Student: The target is a PadR family transcriptional regulator from Nonomuraea.

Target sequence: MARGNQALSRFTDVALLVLISLAEGQKHGYRMIGDIEEFSGTSLEPGTLYGALMRLEEDGLIEAVQSVERHSPYRITETGRDALREQLGMLRRIEQAGVSRVV

Starting binder sequence: GLTPEDRAIVREVLRQEPSHKRLAAEAKAAGDPDLFQDAFDLGRSLYRQAGKVTDPEVREQLLALVAS

Predicted structure:
């Protein structure tokens, strides 16, 4: 499949999909898989998500929520929201330029 | 050549990985969200342990095994 630049990355960019999912609300890993499938049509294996979650946590874009419950959900951090907004803004500007020039 | 530390990690991940895959299969068969979360947490823990292997070729193979 052809690849665009990173600003135009397909929904196969797991990290971007995770940030979009957690921007909707904090949730557990298995719920992220379902949410991502629903909005993007991308079917994720759990193992694909492990690497993305680890990288996003290391970069401070998401964090585990402390919980006394059996499982801790993840939430997007303010730094993560800023990164997501910036990426989406760039994609929107690129899309607008493209639509206006496709005649 | 693996270091003694790398060998210990590989041994422990390989010991637990069948349980990880079995739990994931049980969760899918039961449709049980708590079991899904347990399997996910175990897989994430093993993935993190595998990532500590210093030999890059062995690390990538072990990560791929856990992620599969």
């Amino acid at each position: 499949m052809a690849r665009g630049n990173q600003a135009l990355s397909r929904f196969t960019d797991v990290a971007l999909l995770v940030l979009i999912s957690l921007a909707e609300g904090q949730k557990h890993g298995y719920r992220m898989i379902g949410d991502i499938e629903e909005f993007s049509g991308t079917s994720l294996e759990p193992g694909t998500l492990y690497g993305a979650l680890m990288r996003l946590e290391e970069d401070g874009l998401i964090e585990a929520v402390q919980s006394v419950e059996r499982h801790s959900p993840y939430r997007i951090t303010e730094t993560g929201r800023d990164a997501l907004r910036e990426q989406l803004g760039m994609l929107r500007r690129i899309e607008q330029a493209g639509v206006s020039r496709v005649v | 050549g693996l270091t003694p530390e790398d060998r210990a990690i590989v041994r422990e991940v390989l010991r637990q990985e069948p349980s990880h895959k079995r739990l994931a299969a049980e969760a899918k068969a039961a449709g049980d969200p708590d079991l899904f979360q347990d399997a996910f947490d175990l897989g994430r823990s093993l993935y993190r342990q595998a990532g500590k292997v210093t030999d890059p070729e062995v690390r990538e193979q072990l990560l791929a095994l856990v992620a599969s």

Tutor: Every structure and binding outcome here is a prediction from a computed model of the interface, not a measurement.

Student: Binder Arg44, in helix 2, lies against the target's Tyr50 and Tyr74 and hydrogen-bonds to Tyr74. Any binding benefit from Arg44 to Val?

Tutor: Yes, a large predicted benefit, and this candidate becomes the working design. Val44 keeps only the Tyr50 contact, while binder His20 now also rests against that ring. A compact nonpolar group probably suits this spot better than a long charged one, even at the cost of a hydrogen bond.

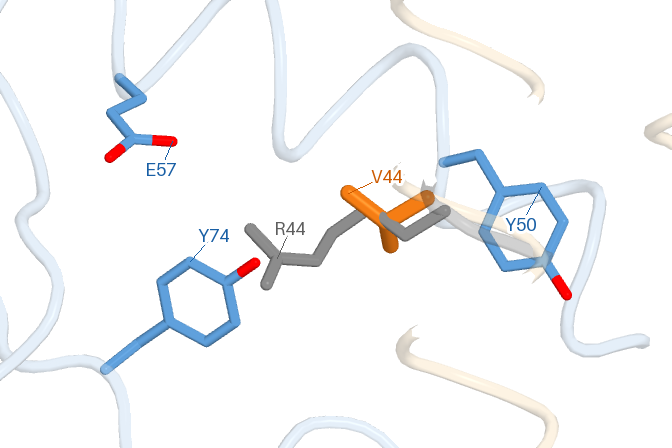
Arg44 to Val near target Tyr50, Glu57 and Tyr74, with the old side chain gray, the new one orange and target residues blue. In every panel, a dashed line is a polar contact in that particular model; the text counts only contacts that most of the models share.

Student: Binder Phe36, on the same helix, touches target Tyr30. Does the Phe36 to Gln variant lose affinity?

Tutor: No, it is predicted to gain affinity, so Gln36 joins Val44 in the working design. Glutamine still touches Tyr30, and the contacts alone don't explain the gain. Perhaps a flexible chain settles beside that tyrosine more easily than a rigid ring.

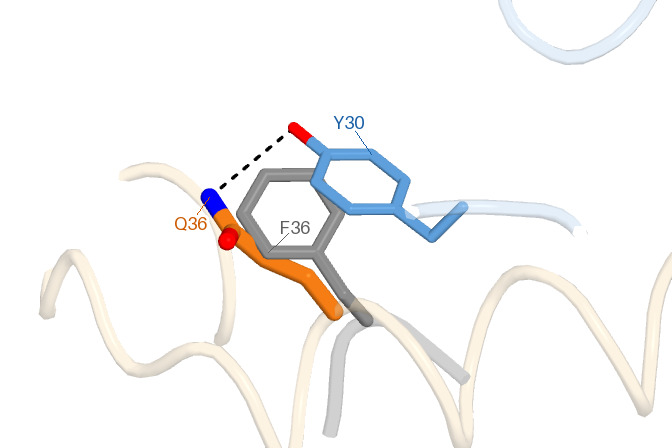
Phe36 to Gln beside target Tyr30.

Student: Hypothetically, would Gln36 to Tyr, at that same Tyr30 contact, make binding worse or better?

Tutor: Worse, in the model, so Gln36 stays. Tyr36 reaches target Tyr30, but binder Phe40 loses its contact there. Both phenylalanine and tyrosine trail glutamine, which suggests that an aromatic ring fits awkwardly at this position.

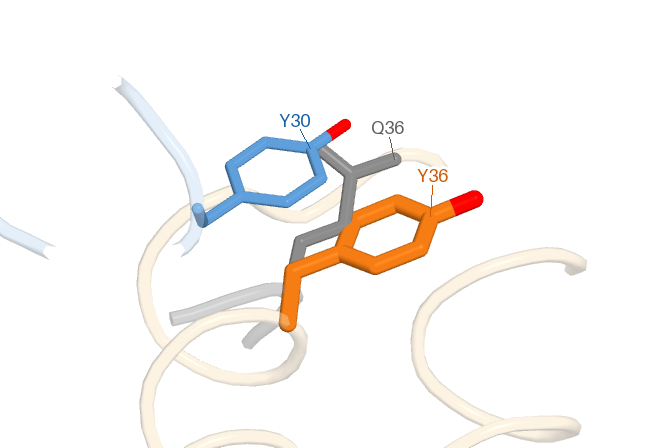
Gln36 to Tyr beside target Tyr30.

Student: Binder Phe40, also in helix 2, nestles among the target's Gly29, Tyr30, Pro46, Leu49, Tyr50 and Leu53. How does Phe40 to Ile rank against the working design?

Tutor: The working design is predicted to bind far more strongly. Ile40 retains only Gly29 and Tyr30. Binder Pro33 and Gln37 move against Tyr30, while Gln36 loses it. The short, branched side chain seems unable to reach the rest of this largely hydrophobic pocket.

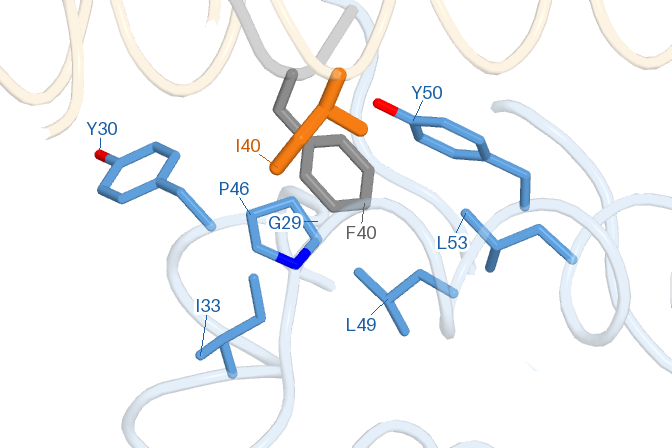
Phe40 to Ile among target Gly29, Tyr30, Pro46, Leu49, Tyr50 and Leu53.

Student: Briefly: Phe40 to Leu, in the same pocket, and binding?

Tutor: It sharply impairs predicted binding. Leu40 meets only Gly29. Leucine is hydrophobic too, but apparently cannot stand in for the length and flat face of the ring.

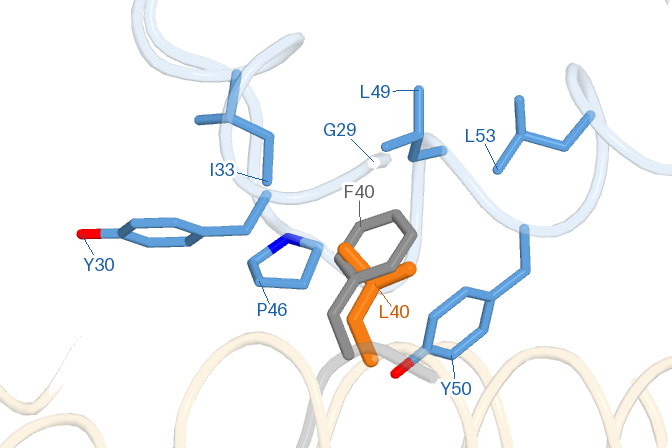
Phe40 to Leu, with target Gly29, Tyr30, Leu49 and Tyr50 nearby.

Student: Any binding benefit from Phe40 to Tyr, which adds a hydroxyl to that ring?

Tutor: None. It is a major predicted liability, and the model finds no reliable bound arrangement, so there are no contacts to interpret. Possibly the hydroxyl has no room or no polar partner in the pocket.

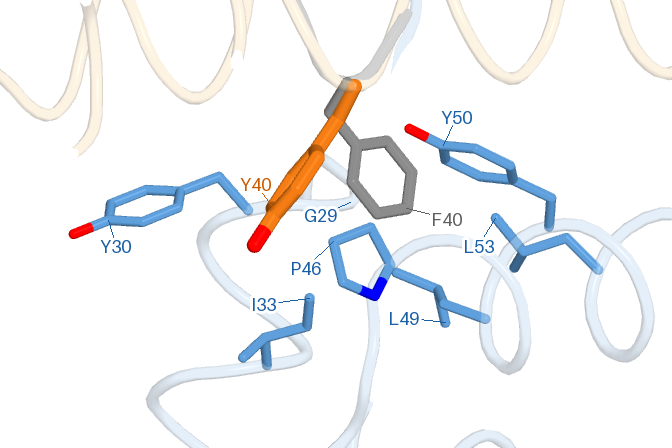
Phe40 to Tyr, shown with target Pro46, Leu49, Tyr50 and Leu53.

Student: Does putting a larger ring there, Phe40 to Trp, cost affinity?

Tutor: Yes, predicted affinity falls steeply, and Phe40 stays. Trp40 keeps all of phenylalanine's partners and adds target Ile33, so lost contacts are not the explanation. The bigger ring may strain the fit, since touching more residues need not mean fitting them better.

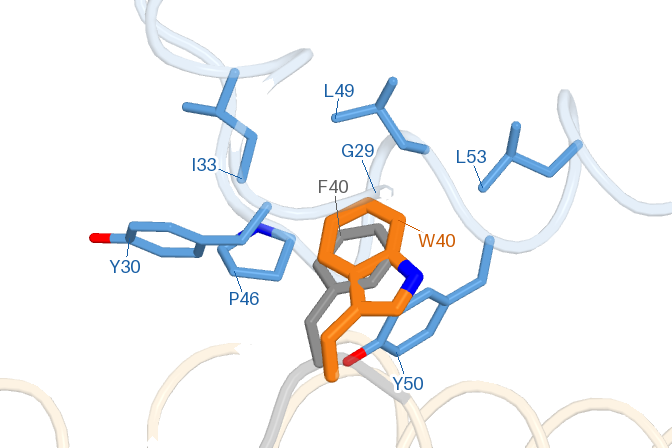
Phe40 to Trp among target Tyr30, Ile33, Pro46, Leu49, Tyr50 and Leu53.

Student: Back at binder Gln36, which leans on target Tyr30, would Gln36 to Lys make binding worse or better?

Tutor: Neither, by prediction, so the working design is unchanged. Lys36 touches Tyr30 as well. Its flexible chain can presumably lie along the ring much as glutamine does, with the charge mattering little.

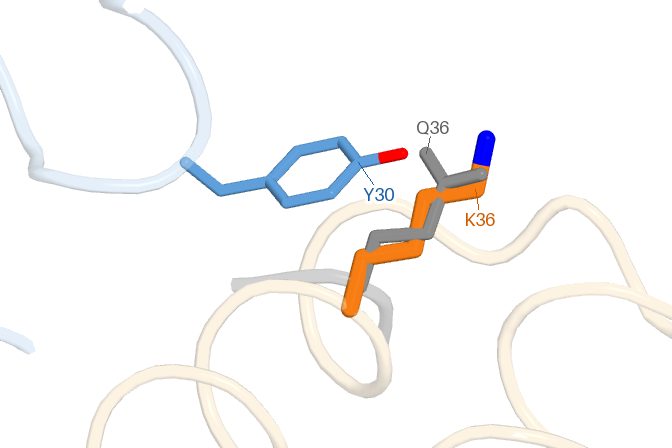
Gln36 to Lys beside target Tyr30.

Student: And Gln36 to Ile at that contact: which binds more strongly, the candidate or the working design?

Tutor: They look equivalent in the model, and Gln36 remains. Ile36 also meets Tyr30. Because isoleucine is nonpolar and fairly stiff, neither polarity nor flexibility seems essential. What the better residues here share is the absence of an aromatic ring.

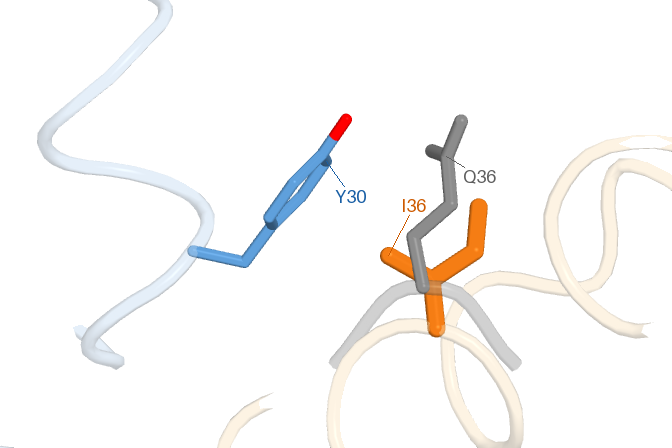
Gln36 to Ile beside target Tyr30.

Student: Binder Asp38, in helix 2, forms a salt bridge with Arg70 and a hydrogen bond with His71, both in a target loop. What does Asp38 to Thr do to binding?

Tutor: It has essentially no predicted effect, and Asp38 is kept. Thr38 preserves the hydrogen bond to His71 but gives up the salt bridge. That charge pair may be worth little, as often happens when water competes for both partners.

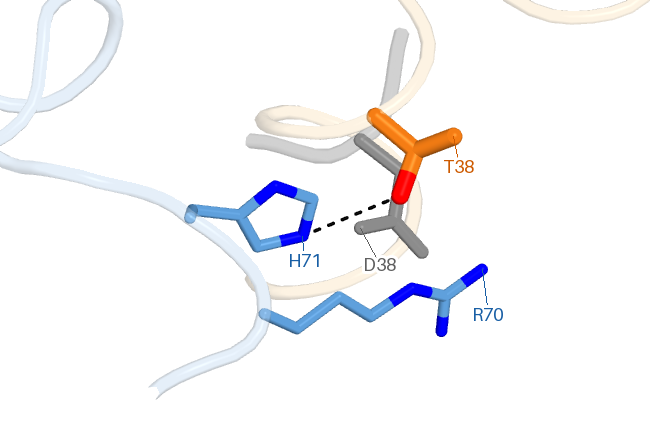
Asp38 to Thr near target Arg70 and His71.

Student: Next door, binder Gln37 touches target His28 and His71 and hydrogen-bonds to the backbone of Tyr30. Any benefit from Gln37 to Lys?

Tutor: Yes, a predicted benefit, and Lys37 enters the working design alongside Gln36 and Val44. Lysine keeps both histidine contacts and drops the backbone bond. Meanwhile, binder Phe40 gains a contact with His28, and binder Asp41 forms a hydrogen bond to it. The gain may come from these neighbors seating better against His28.

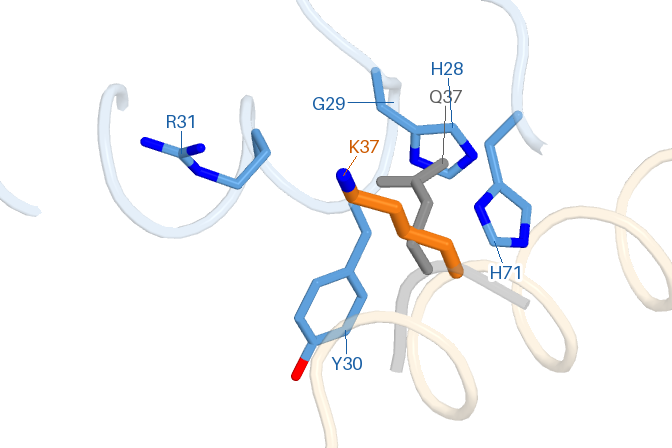
Gln37 to Lys near target His28, Tyr30 and His71.

Student: Binder Gln61, in helix 3, has no lasting contact with the target. Does the Gln61 to Glu variant lose affinity?

Tutor: No, predicted affinity is preserved, but the substitution is not carried forward. Glu61 also stays clear of the target, so its charge probably has little to act on.

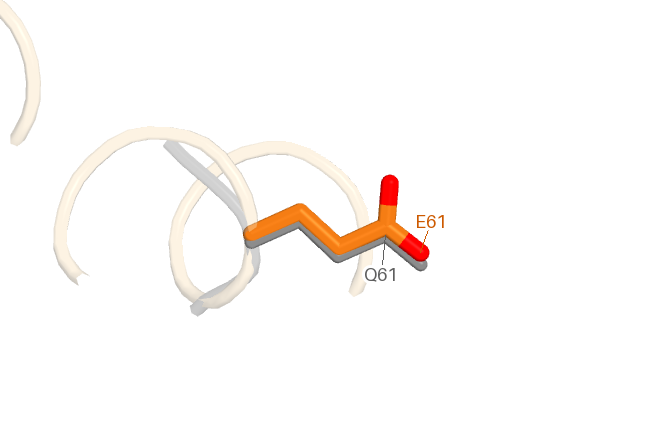
Gln61 to Glu, with no target residue close enough to be drawn.

Student: Binder Asp34, early in helix 2, rests against target His71. Would Asp34 to Gly make binding worse or better?

Tutor: Neither, according to the prediction, and Asp34 stays. Gly34 only grazes Arg70 and His71. Removing the side chain costs nothing evident, which suggests that its contact is peripheral.

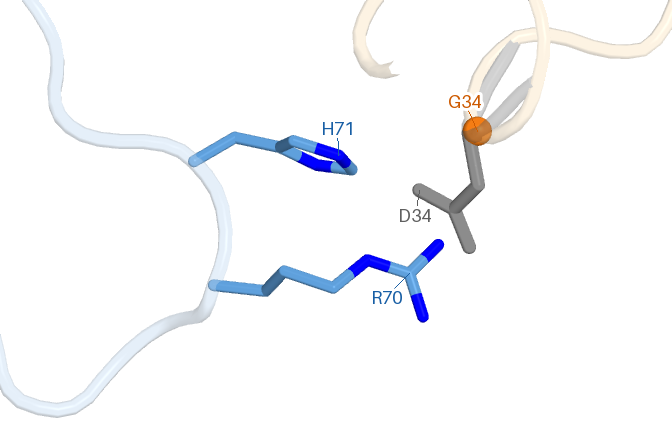
Asp34 to Gly near target Arg70 and His71.

Student: How does Asp34 to Asn, at that His71 contact, rank against the working design?

Tutor: Their predicted binding looks equivalent, so nothing changes. Asn34 holds the contact with a similar shape and no charge. Together with glycine, this implies that the negative charge is dispensable here.

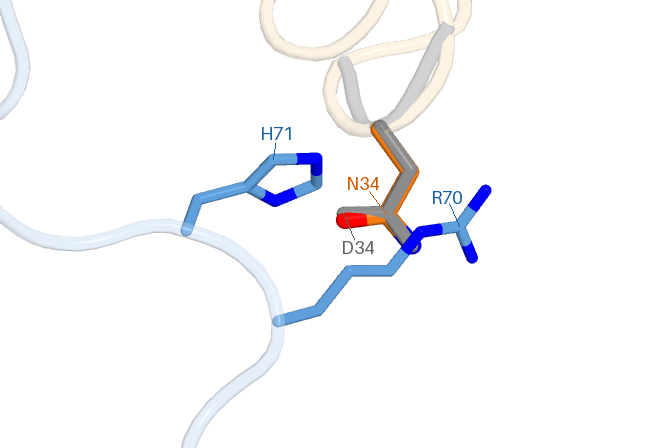
Asp34 to Asn near target Arg70 and His71.

Student: Binder Ala67, at the end of helix 3, sits against target Gly47. Briefly: Ala67 to Val and binding?

Tutor: No real predicted effect, and Ala67 is retained. Val67 touches the same glycine and finds no new partner, so its extra bulk seems tolerated but unused.

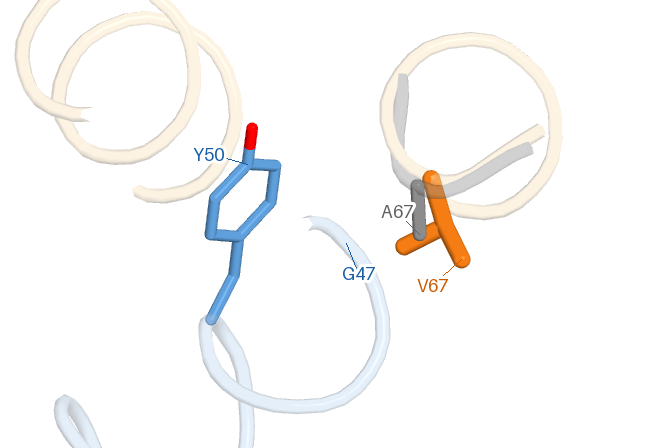
Ala67 to Val near target Gly47 and Tyr50.

Student: Binder Val44 lies against target Tyr50. Any binding benefit from Val44 to Phe?

Tutor: No predicted benefit and no harm, so Val44 stays. Phe44 spreads across Tyr50, Leu53, Met54 and Tyr74, and the backbone of binder Phe40 gains a hydrogen bond to Tyr50. However, binder His20 loses its hydrogen bond to Tyr50, and binder Val66 loses touch with that ring. The gains and losses may cancel. Since a large ring is tolerated, arginine's drawback here was more likely its charge or flexibility than its size.

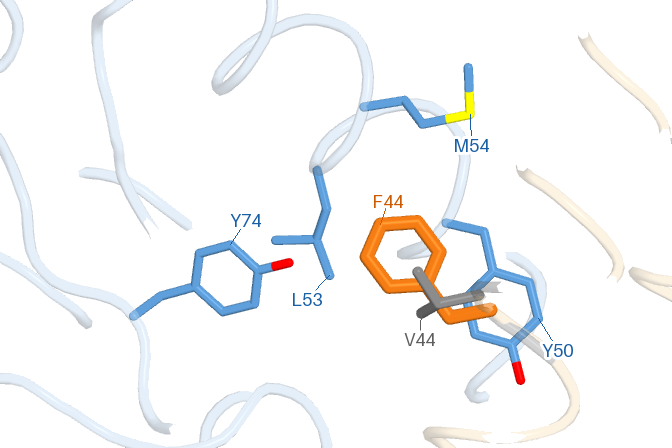
Val44 to Phe among target Tyr50, Leu53, Met54 and Tyr74.

Student: Binder Asp41, in helix 2, touches target His28 and hydrogen-bonds to it. Does the Asp41 to Arg variant lose affinity?

Tutor: Yes, the predicted loss is large, and Asp41 is kept. No dependable model of the complex emerges, so any reason is tentative. Arginine replaces a short hydrogen-bond acceptor with a long, positive donor, which could crowd His28 or be repelled by target Arg70.

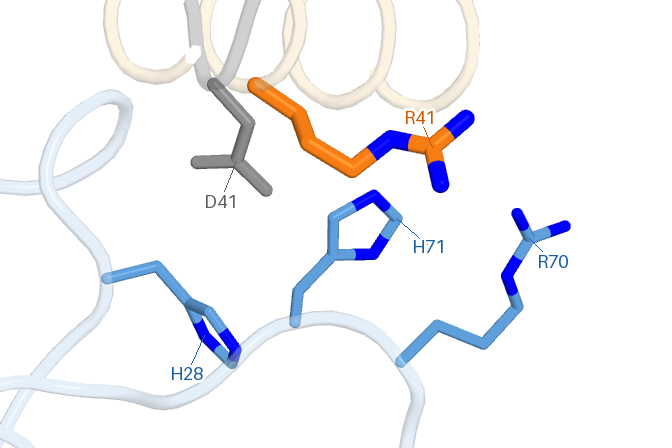
Asp41 to Arg, shown with target His28, Arg70 and His71.

Student: Binder Phe40 now contacts target His28 as well as Gly29, Tyr30, Pro46, Leu49, Tyr50 and Leu53. Would Phe40 to Met make binding worse or better?

Tutor: Worse, in the prediction, so Phe40 remains. Met40 keeps most of those partners and adds Ile33, but lets go of Tyr50 and Leu53. Its long, pliable chain seems to follow part of the pocket without filling it as the ring does.

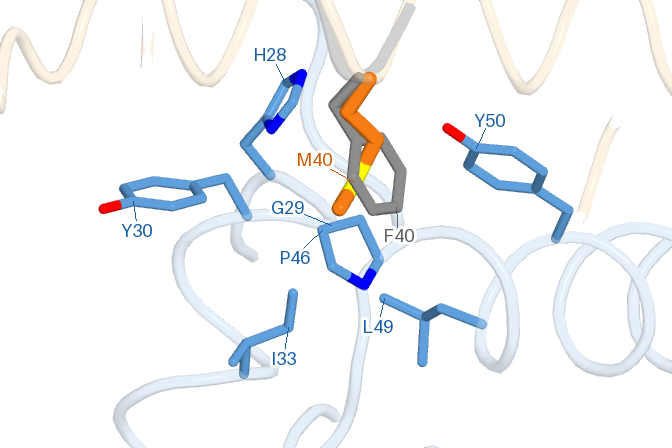
Phe40 to Met among target His28, Tyr30, Ile33, Pro46, Leu49 and Tyr50.

Student: Which design comes out best overall?

Tutor: The one combining Arg44 to Val, Phe36 to Gln and Gln37 to Lys. It is predicted to bind far better than the starting design, with a confidently modelled interface.

Final sequence: GLTPEDRAIVREVLRQEPSHKRLAAEAKAAGDPDLQKDAFDLGVSLYRQAGKVTDPEVREQLLALVAS

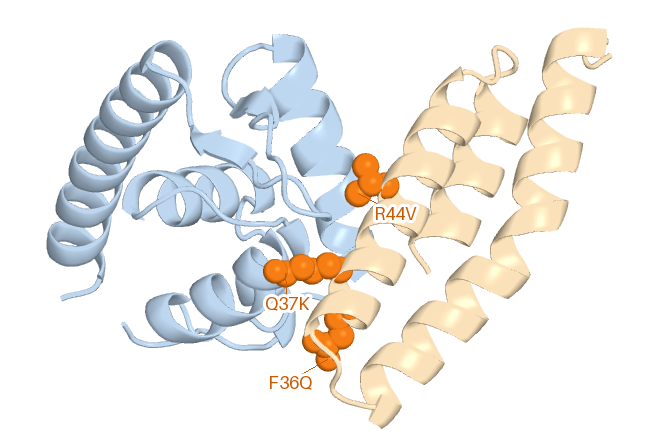
The final complex, with the target pale blue, the binder pale orange and the side chains that differ from the start as orange spheres.

Student: So what does this target want from a binder?

Tutor: The predictions favor an interface carried by binder helix 2, with phenylalanine at position 40 in the pocket around the target's Gly29, Tyr30, Pro46, Leu49, Tyr50 and Leu53. They favor a nonpolar residue at 44 against Tyr50, a non-aromatic one at 36 beside Tyr30, and lysine at 37 with aspartate at 41 beside His28.

Binder positions 34, 38, 61 and 67 tolerate the substitutions tried. In the final model, binder His20 and Val66 also meet Tyr50, Tyr47 covers Tyr50, Gly51 and Met54, and Arg48 forms a salt bridge with Glu57, but these binder residues are never varied, so their worth is unknown.

The predictions argue against arginine at 41 or 44, phenylalanine or tyrosine at 36, and every replacement tried for Phe40, whether smaller, larger or more polar.